The binder covers a mostly helical face of a bacterial plasmid stabilization system protein, where a patch of leucine and aromatic side chains lies among acidic ones. The binder is a nanobody, numbered sequentially along its chain rather than by an antibody convention. All structures and binding outcomes here are computed, not measured.

Target sequence: MKYNVFFLSDAEEDLYEIFNYKAKNDSVIKADKLLNNIEEVCKSLSNLPNKGHIPPELECISILDYKEIHHLPYRIIYQIINNNVYIHCILDGRRDIQEILLHRLLR

Starting nanobody: EVQLVESGGGLVQPGRSLTLSCAASGFTFSIYNMGWYRQAPGKQRELVAAISDGGTYYADSVKGRFTISRDNAKNSIYLQMNSLRPEDTALYYCAAARPFLKDIVYWGQGTQVTVSS

The two are predicted to dock like this:
Amino acid sequence: MKYNVFFLSDAEEDLYEIFNYKAKNDSVIKADKLLNNIEEVCKSLSNLPNKGHIPPELECISILDYKEIHHLPYRIIYQIINNNVYIHCILDGRRDIQEILLHRLLR
Amino acid sequence: EVQLVESGGGLVQPGRSLTLSCAASGFTFSIYNMGWYRQAPGKQRELVAAISDGGTYYADSVKGRFTISRDNAKNSIYLQMNSLRPEDTALYYCAAARPFLKDIVYWGQGTQVTVSS
């Protein structure tokens, strides 16, 4: 069964920020490669939507309806609703992202 | 540094043909959606033709007369303009847009096409 994968506005902003940072500090070519890899990982959820795990930051407060996959160091937080996958966050996992996750997902 | 360099513009008589070229560098050409836009004096910039993995698009005013093509080996796109009309007179721009990131668009400087007797 094939799921549709959508990037929500917060995730699009995350990608834009990742692209700009990489393009400024390396090159547009390397930023393109990084984003293509992140997008490929996200699009793999169309065939295997349940392969992620519940983020520990959300599990510890009994929020169980989000899943996580990664392209190190980035953590990709998504939600499955019906036949659709919604990408909510694409964040640098080396940061403490608990506050960002709670603010975005529980607002 | 991203560069989009248009060429092939000029002055031509109505009914004649021109080929515009756009050479691109500084980004991963094959993954970008590419397009030709034009802006006539006093008018808003309009999309003329676009090419993506999903196919081609043409504005109604140019369908059947203009053809966009892409050569990933040369990092280039082309616009074949046949049966040119005075209303095709405009500054023609090459543009590159990254899929899924609509705010990331690169523009060329433009090449002038003038169709007059």

At the start, the nanobody's CDR1 loop gathers around target D32: T28 and Y32 hydrogen-bond to it, and I31 rests against it. In CDR3, R98 forms salt bridges with target D32 and E39, while L101, D103 and I104 together cover target L15, Y16, F19 and L35. Every mutation is in the nanobody, and each mutant is built on and compared with the best design so far, the incumbent.

Would a mutant with G to W at position 26 and F to Y at position 27 be predicted to bind less well than the incumbent? Yes, far less well. Both original CDR1 residues only graze the target near its V28 and I29, yet the mutant has no reliable bound arrangement. They may matter more for loop shape than for contact.

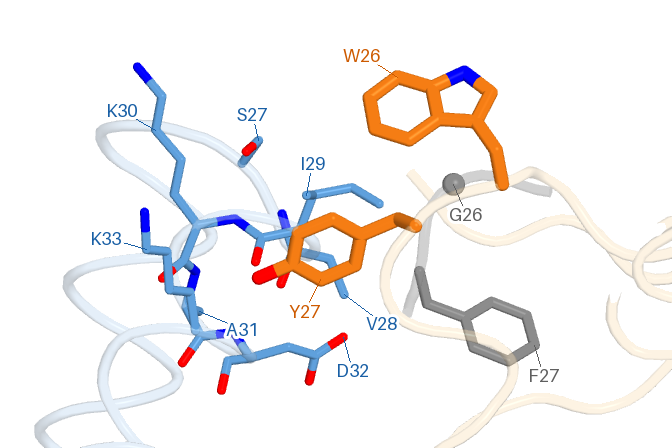
G to W at position 26 and F to Y at position 27 are overlaid on the earlier pose, with old side chains gray, new ones orange and target residues, including V28, I29 and D32, blue. Each close-up shows one of several predicted models, with close polar atoms joined by dashes; the text follows the consensus of the predictions, so the two can differ.

Is the predicted effect on affinity of G to A at position 26 and F to L at position 27 positive, negative or null? Strongly negative. Even these milder replacements leave the nanobody's placement uncertain. The loop may need glycine's backbone freedom, phenylalanine's ring or both.

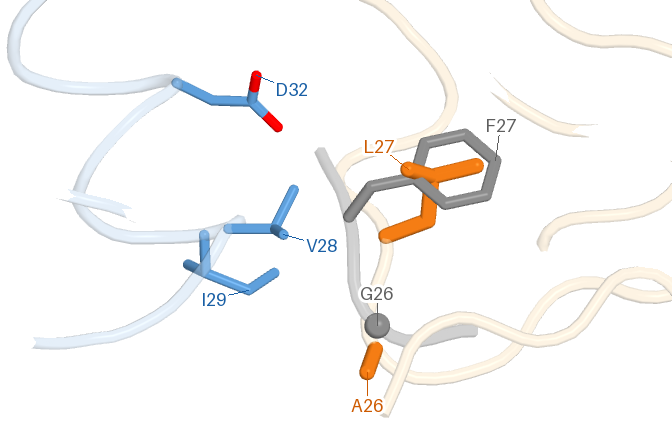
G to A at position 26 and F to L at position 27 are overlaid near target V28, I29 and D32.

Would I to S at position 31 and D to K at position 103 make predicted binding better or worse? Better. In CDR1, S31 trades isoleucine's contact with target D32 for a hydrogen bond to target N36. In CDR3, K103 still lies against target Y16 and adds a salt bridge to target E13, which aspartate would tend to repel. Binder F100 and L101 also gain contact with target E39 and Y16, respectively. Either mutation could be responsible, and both pass into the new incumbent.

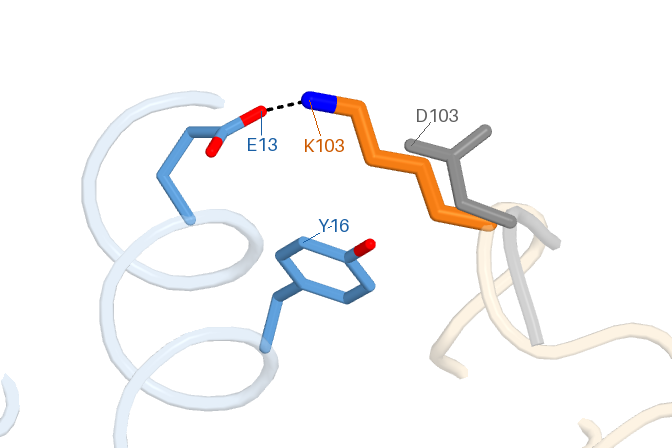
D to K at position 103 is shown with target E13 and Y16.

Does a mutant with R to E at position 98 and K to D at position 103 retain, exceed or fall short of the incumbent's predicted binding? It falls far short. R98 pairs with target D32 and E39, and K103 with target E13. Reversing both charges sets acids against acids, a likely reason why no convincing complex emerges.

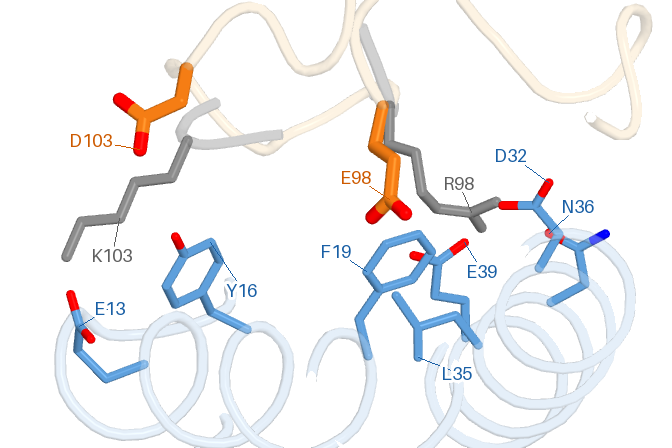
R to E at position 98 and K to D at position 103 are overlaid near target E13, D32 and E39.

In which direction, if any, do T to A at position 28 and K to P at position 102 move predicted binding? Neither way appreciably, so the incumbent stays. A28 loses threonine's side-chain hydrogen bond to target D32 but keeps the backbone bond and the packing, suggesting that the hydroxyl is dispensable. Position 102 in CDR3 has no lasting contact as either residue. Binder F100 and L101 let go of target E39 and Y16.

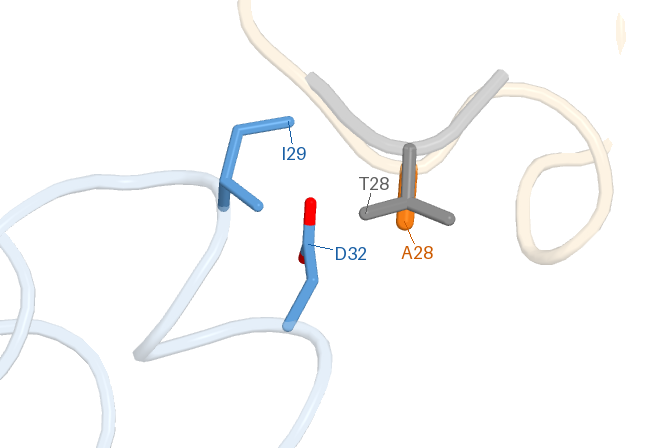
T to A at position 28 is shown with target I29 and D32.

How does a mutant with T to Y at position 28 and Y to N at position 32 stack up on predicted binding? Far behind the incumbent. Both original residues hydrogen-bond to target D32, and the mutant cannot be placed with confidence. A ring at 28 may crowd the site, while asparagine at 32 may be too short to reach.

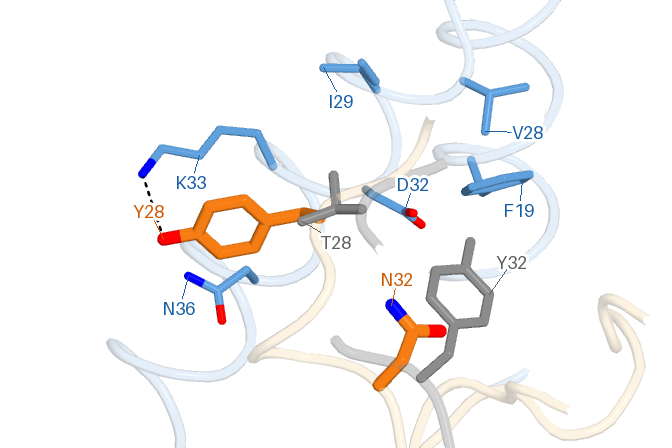
T to Y at position 28 and Y to N at position 32 appear beside target I29, D32 and N36.

Would L to N at position 101 and K to I at position 103 be expected to weaken binding? Yes, greatly. L101 lies against target E12, L15 and Y16, whereas polar N101 keeps only L15 and hydrogen-bonds to target E39. I103 gives up the salt bridge to target E13 and settles on target L15, Y16 and F19. The nanobody shifts, and its T28 loses both bonds to target D32. The new contacts apparently cannot repay these losses.

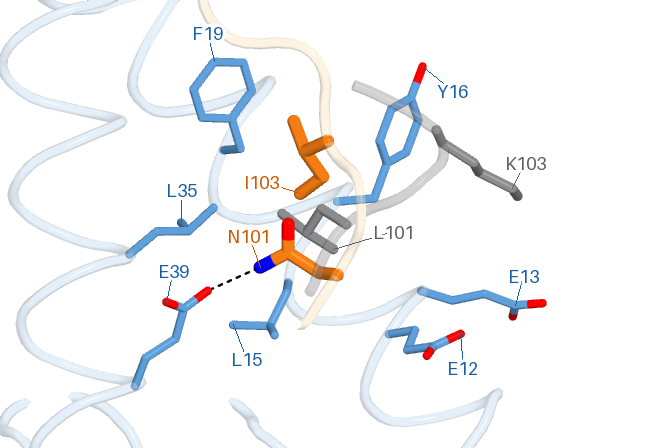
L to N at position 101 and K to I at position 103 appear with target E13, L15, Y16, F19 and E39.

Is the computed effect on affinity of F to D at position 27 and T to A at position 28 positive, negative or null? Negative, by a wide margin. No dependable binding geometry remains. Since A28 is tolerated in an earlier mutant, suspicion falls on D27. F27 only brushes the target, but a charge in place of its ring could unsettle CDR1.

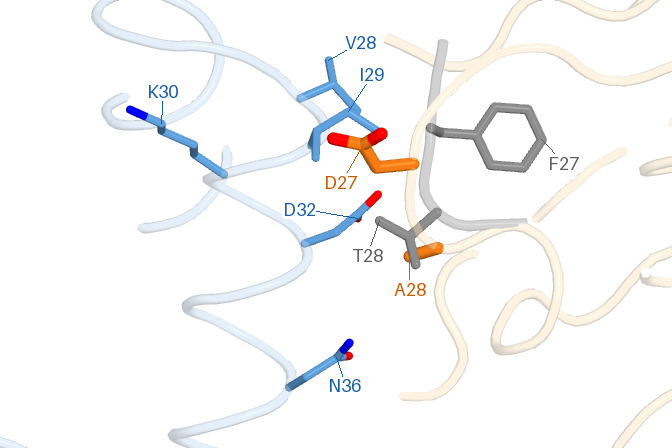
F to D at position 27 and T to A at position 28 are overlaid near target V28, I29 and D32.

Would a mutant with F to H at position 27 and F to T at position 100 be predicted to bind better or worse? Far worse. In CDR3, F100 spans target F7, E39 and K43, a surface that small threonine probably cannot cover. The mutant's position on the target is unresolved, and the loss of binder F27 could equally be to blame.

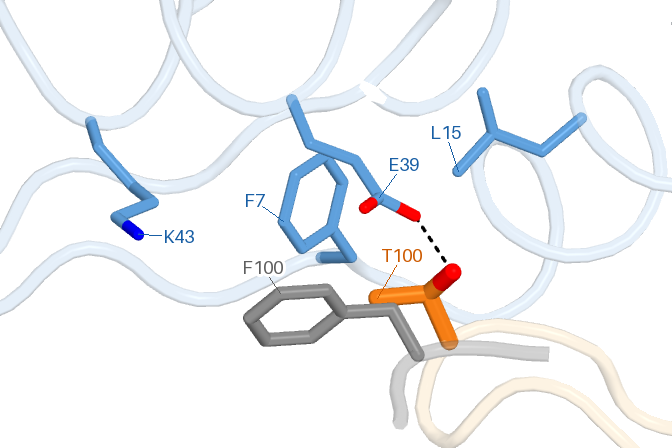
F to T at position 100 is shown with target F7, L15, E39 and K43.

With F to D at position 100 and L to N at position 101, does expected binding match, exceed or fall short of the incumbent's? It falls far short. Two hydrophobic side chains that cover target F7, L15 and Y16 become polar, and D100 would bring an acid near target E39. Either change could explain the lack of a credible complex.

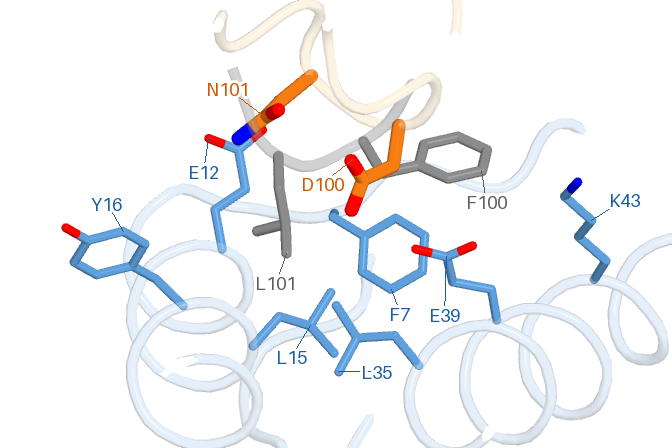
F to D at position 100 and L to N at position 101 are overlaid near target F7, L15, Y16 and E39.

Which way, if at all, does predicted binding move with T to A at position 28 and L to V at position 101? Sharply upward, and both mutations join the incumbent. A28 keeps its backbone bond to target D32. V101 stays on target L15 and Y16 but leaves target E12, which now hydrogen-bonds to the backbone of binder K102. The shorter side chain may let the loop settle closer. Valine is the likelier cause, given the level result of A28 paired with P102, though it is never tested alone.

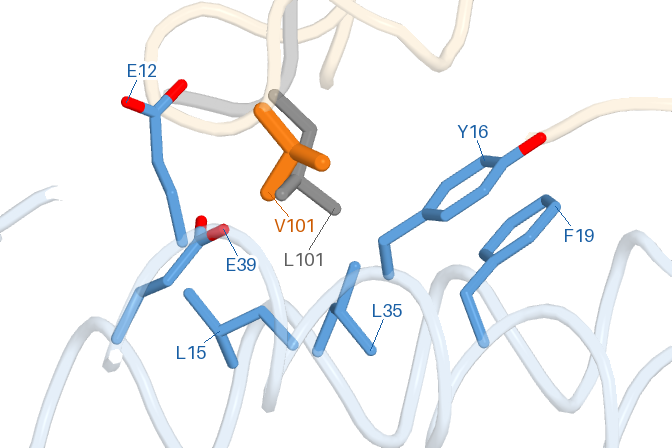
L to V at position 101 is shown with target E12, L15 and Y16.

How does a mutant with Y to F at position 32 and I to R at position 104 compare on modelled binding? It lands far behind. F32 lacks the hydroxyl that bonds to target D32, and R104 puts a charge where isoleucine nestles against target Y16 and F19. No trustworthy arrangement emerges, and either mutation may contribute.

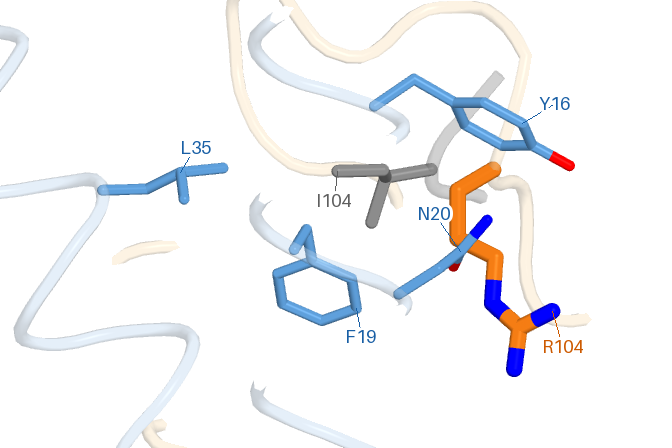
I to R at position 104 is shown with target Y16, F19, N20 and L35.

Would a mutant with A to R at position 28 and S to Q at position 31 be expected to bind less well? Yes, much less well. Small A28 and S31 hydrogen-bond to target D32 and N36, respectively. Longer side chains may not fit so close to the helix, even with arginine's favorable charge, and the mutant finds no clear footing.

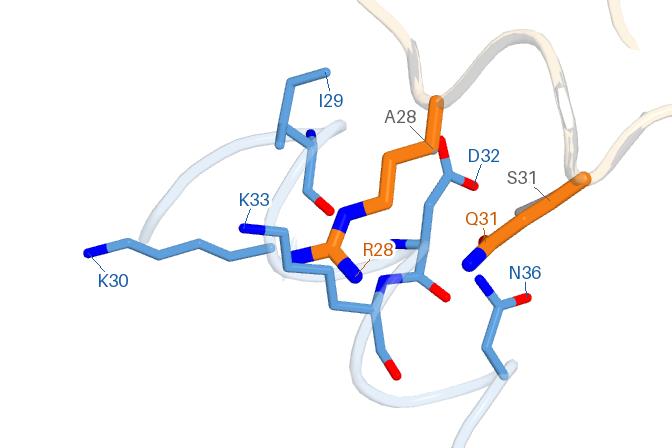
A to R at position 28 and S to Q at position 31 are overlaid near target D32, K33 and N36.

Is the predicted effect on affinity of R to E at position 98 and K to S at position 102 positive, negative or null? Heavily negative. The bound orientation becomes uncertain. K102 reaches target E12 through its backbone, which serine also has, so the likelier problem is an acid at 98 facing target D32 and E39.

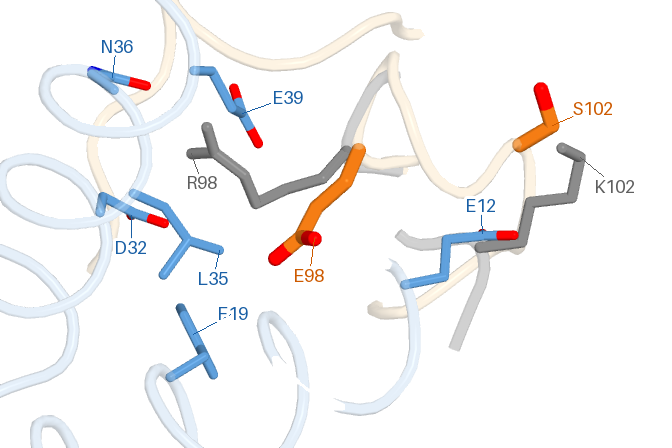
R to E at position 98 and K to S at position 102 are overlaid near target E12, D32 and E39.

Would A to H at position 28 and K to F at position 103 leave computed binding better or worse? Worse. H28 loses alanine's hold on target D32. F103 exchanges the salt bridge to target E13 for wider contact across target L15, Y16, F19 and L35. The nanobody shifts, and its S31 parts from target N36. As with isoleucine, a hydrophobic residue at 103 may pull the binder out of register.

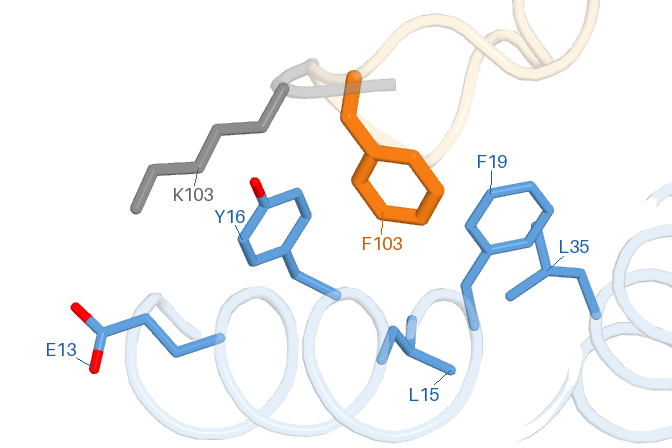
K to F at position 103 is shown with target E13, L15, Y16, F19 and L35.

Does a mutant with Y to L at position 32 and F to W at position 100 retain, exceed or fall short of the incumbent's modelled binding? It falls far short. W100 meets the same target residues as phenylalanine, but L32 and A28 both lose target D32. Binder Y106 picks up a hydrogen bond to that aspartate, apparently without compensating. The contacts point toward the missing Y32.

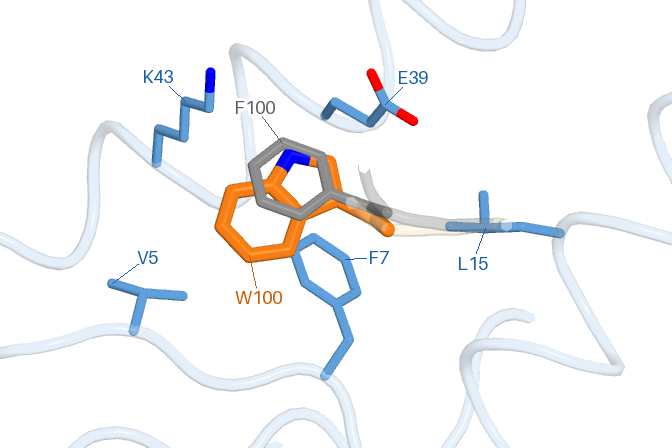
F to W at position 100 is shown with target F7, E39 and K43.

In which direction, if any, do R to K at position 98 and F to V at position 100 move predicted binding? Downward. K98 keeps the salt bridge to target D32 and the hydrogen bond to target N36, but loses the bridge to target E39. V100 still touches target F7 and E39 but no longer reaches K43. Arginine's broad charged group and phenylalanine's ring each seem to span more than their replacements can.

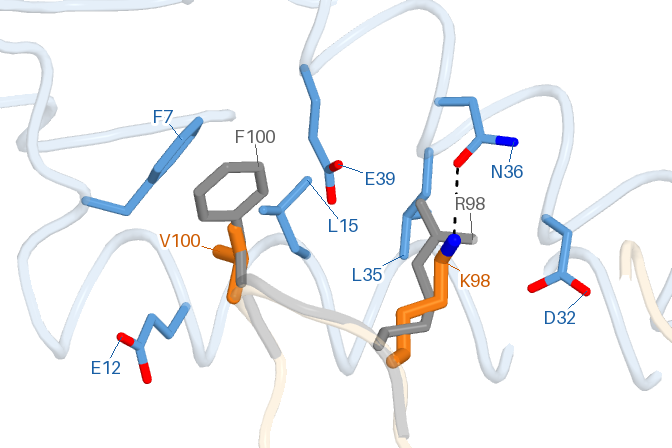
R to K at position 98 and F to V at position 100 appear with target F7, D32, N36 and E39.

The best design overall carries T to A at position 28, I to S at position 31, L to V at position 101 and D to K at position 103. It is predicted to bind far better than the start, with a confidently modelled interface.

Final nanobody: EVQLVESGGGLVQPGRSLTLSCAASGFAFSSYNMGWYRQAPGKQRELVAAISDGGTYYADSVKGRFTISRDNAKNSIYLQMNSLRPEDTALYYCAAARPFVKKIVYWGQGTQVTVSS

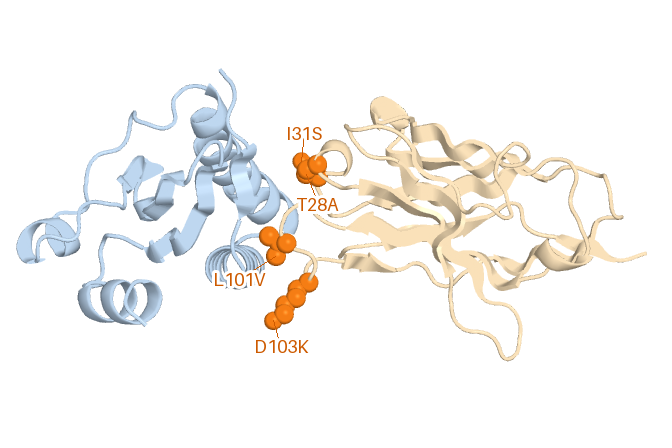
The final complex is shown with the target pale blue, the binder pale orange and side chains that differ from the start as orange spheres.

The predictions favor a CDR3 that meets this target's acids with positive charge and its hydrophobic patch with well-sized nonpolar groups. That means arginine at 98 to span target D32 and E39, lysine at 103 for target E13, and a backbone at 102 within reach of target E12. It also means phenylalanine at 100 beside target F7, with compact valine at 101 and isoleucine at 104 over target L15, Y16 and F19. In CDR1, they favor a small residue at 28 and tyrosine at 32 to hold target D32, and serine at 31 for target N36.

Because the mutations come in pairs, advice on any single position is an inference. The predictions argue against acids at 98 or 103, hydrophobic residues at 103, polar replacements at 100, 101 or 104, and bulk at 28. They also favor leaving binder G26 and F27 alone, however little those residues touch the target.